# Variants of a minibinder against a nitrite reductase small subunit

The starting design was a 68-residue minibinder that laid its first strand along a strand of its target, the small subunit of nitrite reductase (NAD(P)H) from Alteromonadaceae. All structures and binding outcomes here were computed, not measured.

Target sequence: MSTSNNWVTVCSDTDLVSNSGVCALLNDQQIALFQIKVGNDIQIFAVSNWDPIGKANVLYRGLLGSVENAKVIISPLYKQRYCLDSGQCLDDDTIKLLVYPVRIEQNQVQLQLVD

Starting binder: GRILDFSVEAFLELLKDTEYIAIAMGEAAFKSEEERQAFEEYLKEAEKYGIKYEVDKDANYKFYREDQ

Computed backbone of the complex, before any changes:
Amino acid sequence: MSTSNNWVTVCSDTDLVSNSGVCALLNDQQIALFQIKVGNDIQIFAVSNWDPIGKANVLYRGLLGSVENAKVIISPLYKQRYCLDSGQCLDDDTIKLLVYPVRIEQNQVQLQLVD
Amino acid sequence: GRILDFSVEAFLELLKDTEYIAIAMGEAAFKSEEERQAFEEYLKEAEKYGIKYEVDKDANYKFYREDQ
């Protein structure tokens, strides 16, 4: 099948830590990976590790939470909240993180790099 | 993310507009008994501010405010 999708394996699913973040380096991009586990439901997210407000690569160290059913990452520097699905900063309408498509395939965590 | 990097007051402020915060304490487990005691004291202080939590068998904590 010819698709323009290019999925790259970055780690094993066992390398993820439930309700915590890890940082991957792919093609010189720091990508924060999060696994949120509630009951038997597991969600995986990938966003840029760069905090555009804090101006540092720190988002993988942040806290994970929920706002109106949206999963968010809370920056450790200035505590602004970013929606993990869209990248939208909930505390500043002008700021949006780069979000990467992510999936688990045969126990591999895979990403697509985006422009 | 380490909860002890946040004062209880800062954590409460986060929970005023956040339904819950989920933190894994199993693998980020304490490097010393001192750290364990600090976390237990943190939980006691958080309860004074009305912060509640649920913890599962794998030490995944879910923190939220009482009025949730």

Binder Glu19 and Tyr20 paired through their backbones with target Ser66, and binder Ala22 with target Leu64. Alongside this pairing, binder Phe6, Phe11, Ile21 and Ile23 gathered around target Leu63, while binder Leu14 lay against target Ile74 and Lys79. Further hydrogen bonds joined the backbone of binder Asp17 to target Arg81, and binder Asn60 to target Asn19. Each trial was compared with the parent sequence, meaning the best design up to that point.

## Trial 1: p.Phe6Tyr

The binder received p.Phe6Tyr, and the predicted outcome was an improvement in binding. In this loop, phenylalanine had rested on target Leu63, Pro76 and Lys79. Tyrosine kept Leu63 and Lys79 but left Pro76, and binder Leu14 came away from target Ile74. A hydroxyl may suit the polar surroundings of a lysine, but the contacts did not explain the gain. The mutation was carried forward.

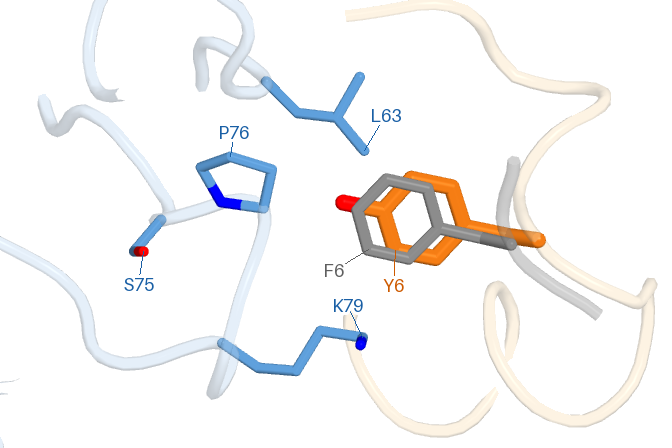
Binder p.Phe6Tyr, with the old side chain in gray, the new one in orange, and target Leu63, Pro76 and Lys79 in blue. In every panel, a dashed line is a polar contact in that particular model; only those that persist from model to model count as bonds in the text.

## Trial 2: p.Thr18Ser, p.Tyr20His and p.Lys62Ala

With p.Thr18Ser, p.Tyr20His and p.Lys62Ala, the binder was predicted to bind far more loosely. Binder Thr18 had touched target Gly65 and Val67, while binder Tyr20 and Lys62 both leaned on target Val38. The variant could not be placed reliably. Shrinking all three side chains may have removed too much packing, though no single mutation could be blamed. The parent sequence stood.

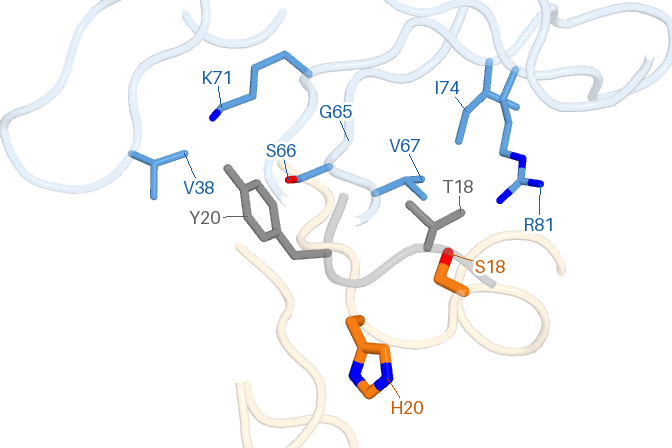
Binder p.Tyr20His and p.Thr18Ser, laid onto the earlier design's pose beside target Val38, Ser66 and Val67.

## Trial 3: p.Tyr6Val

Following p.Tyr6Val, the binder was expected to bind less tightly. Tyrosine had spanned target Leu63 and Lys79, whereas valine only grazed the lysine. A short, branched side chain probably lacked the reach of a ring, and Tyr6 stayed.

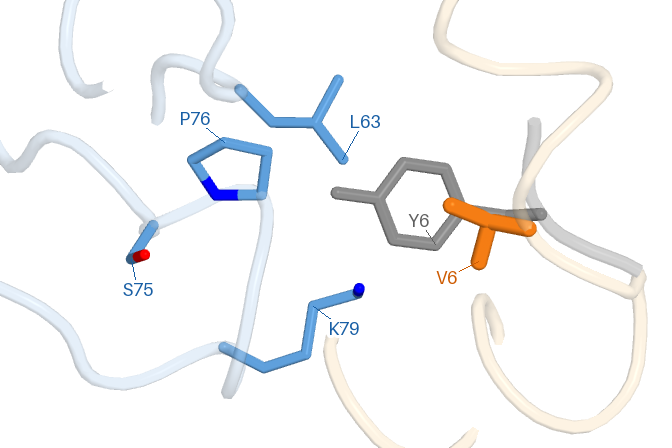
Binder p.Tyr6Val near target Leu63, Pro76 and Lys79.

## Trial 4: p.Glu19Asp

The modelled interface for p.Glu19Asp was better than that of the parent sequence. Aspartate kept the strand pairing with target Ser66, the packing on Ser66 and Val67, and a hydrogen bond to the Glu68 backbone. It gave up side-chain bonds to target Ser66 and the Asn69 backbone, so the contacts alone did not account for the gain. Possibly the shorter side chain cost less to hold in place. Asp19 was adopted.

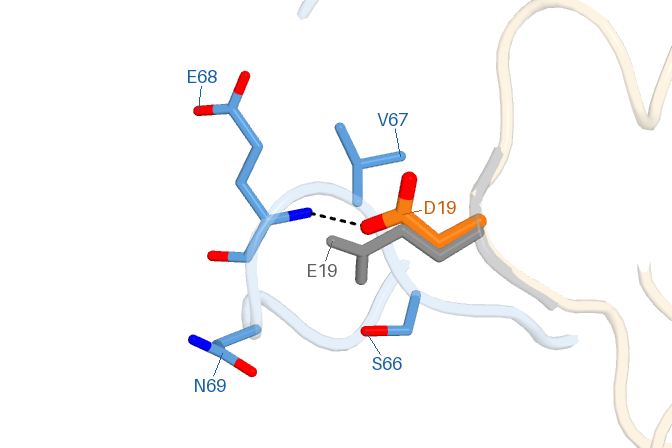
Binder p.Glu19Asp beside target Ser66, Val67, Glu68 and Asn69.

## Trial 5: p.Ile21Trp

After p.Ile21Trp, the binder showed a large loss in predicted affinity. Isoleucine had fitted against target Leu63 and Ile74 from the middle of the paired strand. With tryptophan, no trustworthy arrangement of the complex emerged, perhaps because the indole was too bulky to let the strands meet. Ile21 was retained.

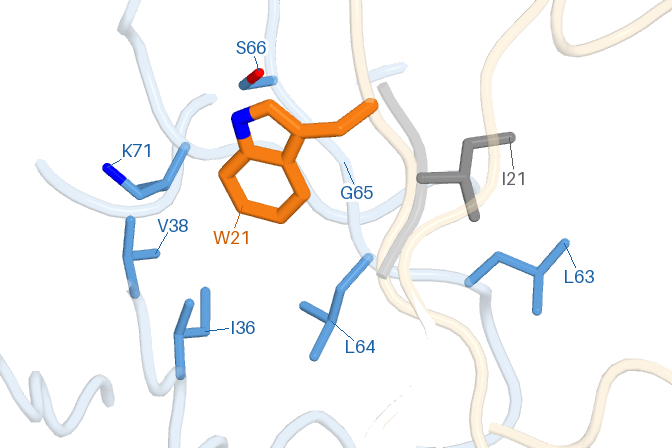
Binder p.Ile21Trp with target Val38, Leu63, Leu64 and Ser66.

## Trial 6: p.Ala24Asn

The mutation p.Ala24Asn was made, and computed binding improved. Alanine, further along the first strand, had only brushed target Ser18 and Asn19. Asparagine settled against target Val17 and formed a main-chain hydrogen bond with target Asn19, apparently extending the attached stretch of strand. Binder Asp19 also picked up bonds to target Ser66 and the Asn69 backbone. Asn24 joined the parent sequence.

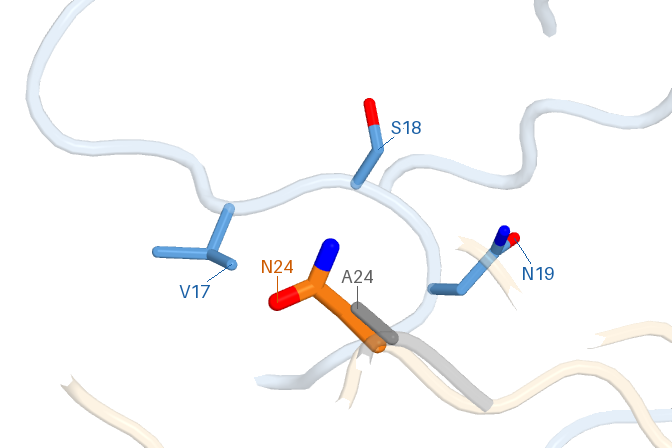
Binder p.Ala24Asn beside target Val17, Ser18 and Asn19.

## Trial 7: p.Asn60Asp

With p.Asn60Asp, the binder was predicted to bind much like the parent sequence. On the third strand, aspartate kept the hydrogen bond to target Asn19, added one to target Ser18 and formed a salt bridge with target Lys37. Binder Asn24 also bonded to target Ser18, but binder Asp19 lost the bonds gained in trial 6. That loss, or the cost of desolvating a charge, may have offset the additions. Asn60 stayed.

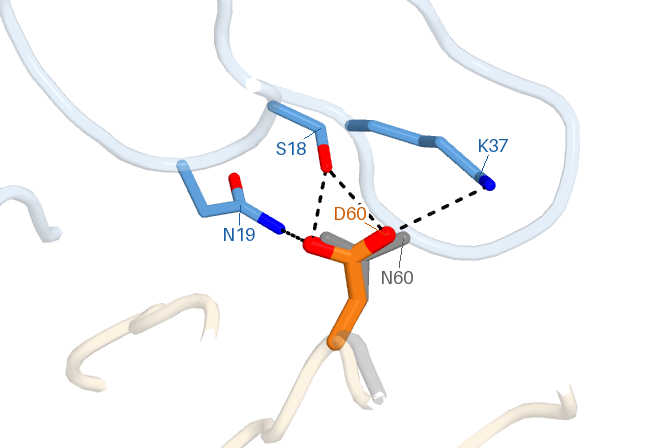
Binder p.Asn60Asp near target Ser18, Asn19 and Lys37.

## Trial 8: p.Asn60Leu

Following p.Asn60Leu, binding was expected to be far weaker. Leucine still touched target Asn19 but could not hydrogen-bond to it. Binder Asn24 gained a bond to the target Ser18 backbone, while binder Tyr20 left target Val38 and binder Asp19 shed the same bonds as in trial 7. Since aspartate had been tolerated, position 60 probably needed a polar partner for target Asn19. The mutation was dropped.

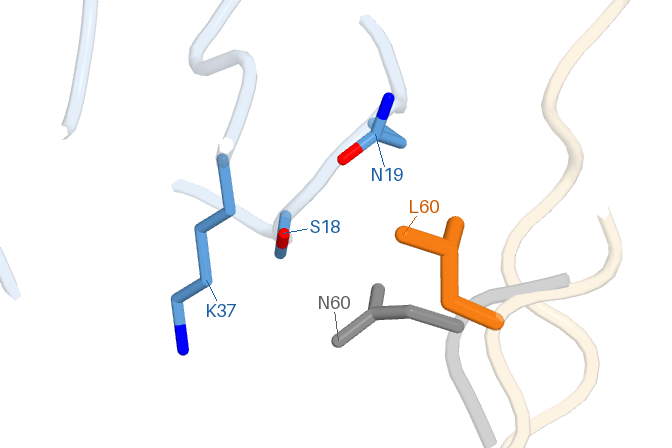
Binder p.Asn60Leu near target Ser18, Asn19 and Lys37.

## Trial 9: p.Asp19Phe

The computed interface for p.Asp19Phe was far worse than that of the parent sequence. Backbone pairing with target Ser66 survived, and the ring lay on target Val67 and Glu68, but all of aspartate's side-chain hydrogen bonds were gone. Nonpolar packing seemed a poor substitute beside the backbone groups of this target loop. Asp19 remained.

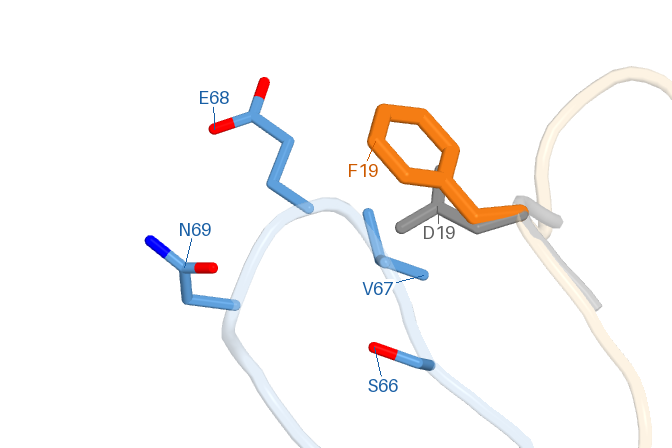
Binder p.Asp19Phe beside target Ser66, Val67, Glu68 and Asn69.

## Trial 10: p.Ile23Val

After p.Ile23Val, predicted affinity was about level with the parent sequence. One carbon shorter, valine no longer reached target Leu63 and only skimmed target Asn19, while binder Asp19 lost its side-chain bond to target Ser66. The other binder residues around target Leu63 may have covered it well enough. Ile23 was kept.

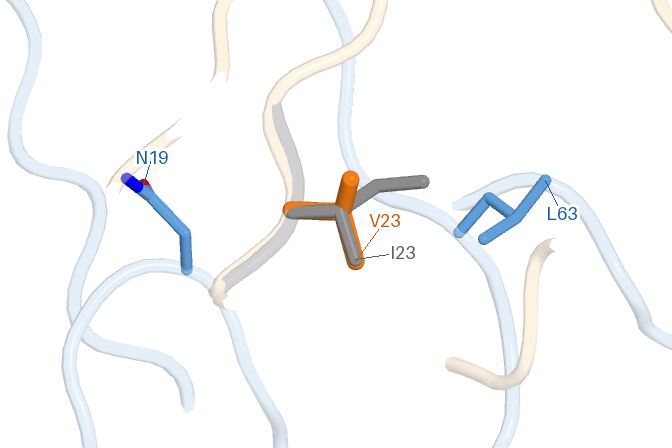
Binder p.Ile23Val with target Asn19 and Leu63.

## Trial 11: p.Phe11Leu, p.Thr18Ile and p.Tyr20Phe

The binder received p.Phe11Leu, p.Thr18Ile and p.Tyr20Phe, with essentially no change in predicted binding. In the helix, Leu11 lost phenylalanine's contact with target Leu63. In the loop, Ile18 packed against target Ile74 and Arg81, where threonine had made only glancing contacts. Phe20 preserved tyrosine's contacts with target Val38 and Ser66, suggesting that the hydroxyl mattered little, while binder Asp19 lost some bonds and packing. Gains and losses may have cancelled, and none of the mutations was kept.

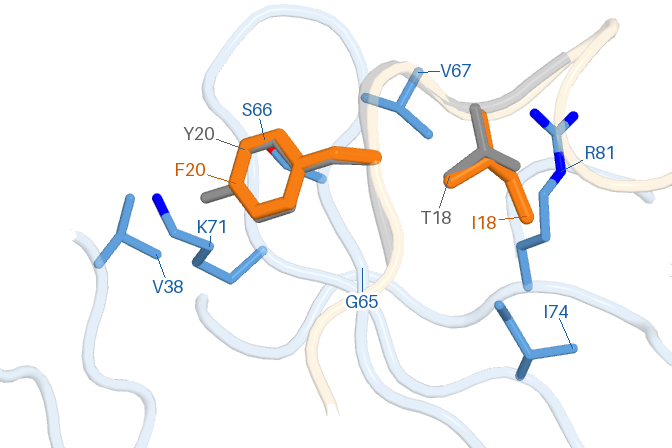
Binder p.Tyr20Phe and p.Thr18Ile with target Val38, Ser66, Ile74 and Arg81.

## Trial 12: p.Arg2Asn, p.Ala10Glu and p.Asp17Gly

With p.Arg2Asn, p.Ala10Glu and p.Asp17Gly, the binder was modelled as binding more tightly. Binder Arg2 had lain against target Arg61, whereas Asn2 merely brushed target Leu63. Position 10 made no lasting contact before or after, and Gly17 kept the backbone bond to target Arg81.

Elsewhere, binder Gly1 gained a main-chain bond with target Gly62, binder Thr18 met target Val67, and binder Asn24 packed against target Asn19. Removing a like-charge pair may have let the N-terminus settle, but no mutation was tested alone. All three were carried forward.

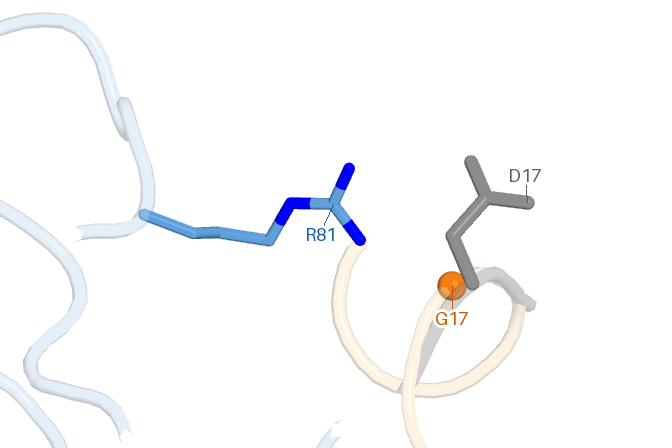
Binder p.Asp17Gly beside target Arg81.

## Trial 13: p.Asp19Asn

Following p.Asp19Asn, the binder was expected to bind about as tightly as the parent sequence. Asparagine kept the strand pairing, the packing and the bond to the target Glu68 backbone, but lost the side-chain bonds to target Ser66 and Asn69. Binder Thr18 also left target Val67. A compact polar group appeared to matter more here than charge. Asp19 stayed.

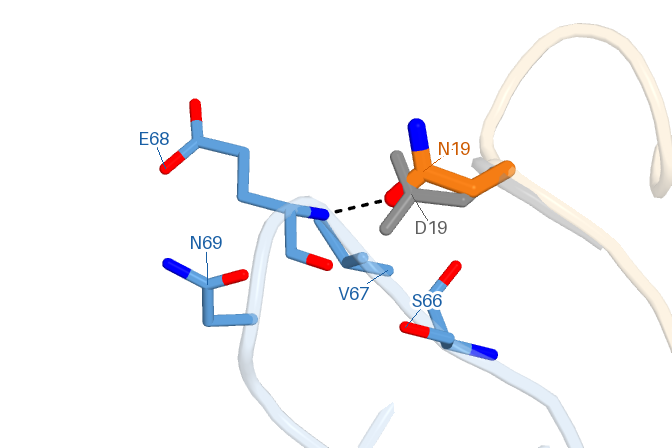
Binder p.Asp19Asn beside target Ser66, Val67, Glu68 and Asn69.

## Trial 14: p.Ile21Asn

The modelled interface for p.Ile21Asn was far worse than that of the parent sequence. Asparagine abandoned target Leu63 and Ile74 and only grazed the strand from Leu64 to Ser66. Binder Phe11 also lost target Leu63, and binder Asp19 lost bonds to target Ser66 and Asn69. A polar amide probably disrupted the hydrophobic cluster. The mutation was discarded.

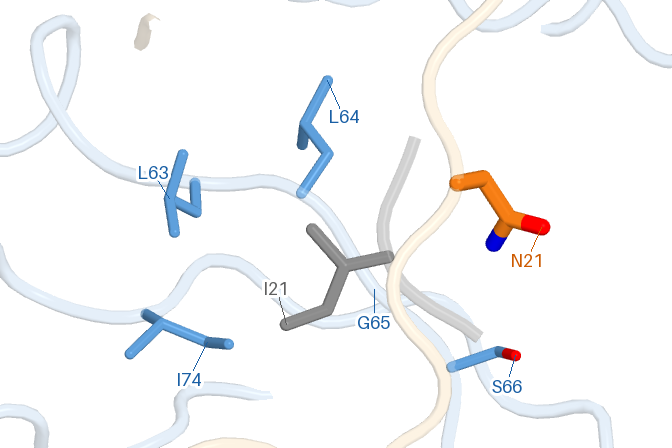
Binder p.Ile21Asn with target Leu63, Leu64, Ser66 and Ile74.

## Trial 15: p.Ala22Asn

After p.Ala22Asn, the binder showed a loss in computed affinity. Like alanine, asparagine touched target Asn19 and paired with target Leu64. The differences lay further along: binder Thr18 shifted from target Val67 to Gly65, and binder Asp19 lost target Val67 and its side-chain bond to Ser66. The larger residue may have nudged the strand, though the local contacts offered no explanation. Ala22 was retained.

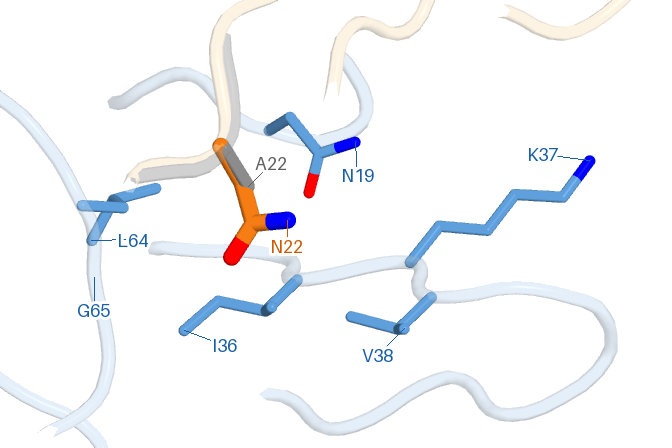
Binder p.Ala22Asn near target Asn19, Val38 and Leu64.

## Trial 16: p.Tyr20Trp, p.Ile21Phe and p.Ala22Met

The mutations p.Tyr20Trp, p.Ile21Phe and p.Ala22Met were made together, and predicted binding declined. All three strand positions kept their contacts, and Trp20 added target Gly65 and Lys71. However, binder Thr18 left target Val67, and binder Asp19 lost bonds to target Ser66 and Asn69. The combined bulk may have strained the fit, but the individual effects could not be separated. The parent sequence stood.

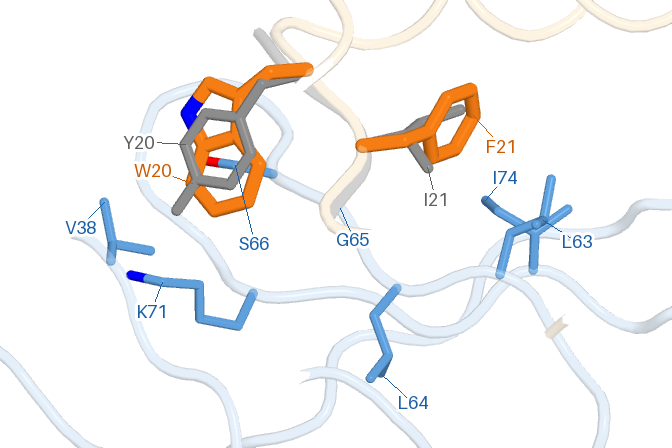
Binder p.Tyr20Trp and p.Ile21Phe with target Val38, Leu63, Lys71 and Ile74.

## The best design

The best design came from trial 12 and was predicted to bind far better than the start, with a confidently modelled interface. It carried p.Arg2Asn, p.Phe6Tyr, p.Ala10Glu, p.Asp17Gly, p.Glu19Asp and p.Ala24Asn. Its unchanged Asp56 also formed a salt bridge with target Lys37.

Final binder: GNILDYSVEEFLELLKGTDYIAINMGEAAFKSEEERQAFEEYLKEAEKYGIKYEVDKDANYKFYREDQ

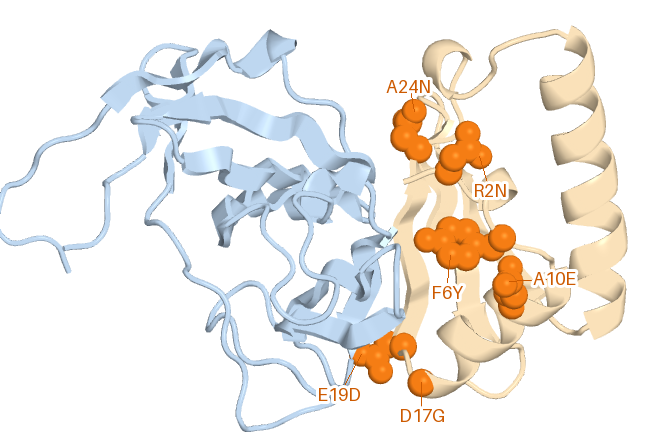
The final complex, with the target in pale blue, the binder in pale orange, and side chains that differ from the start as orange spheres.

## What this target wants from a binder

The predictions favored a strand paired with target Leu64 and Ser66, with hydrophobic packing at its middle and polar anchors at both ends. On the binder, that meant isoleucine at 21 against target Leu63 and Ile74, supported by tyrosine at 6. They also favored aspartate or asparagine at 19 and 60, asparagine at 24, and a small alanine at 22. Asn2, Glu10 and Gly17 helped as a set. Valine was tolerated at 23, as was phenylalanine at 20 alongside other mutations.

The predictions went most strongly against tryptophan or asparagine at 21, hydrophobic replacements at 19 or 60, and shrinking 18, 20 and 62 together. They also disfavored valine at 6, asparagine at 22, and enlarging 20 through 22 at once.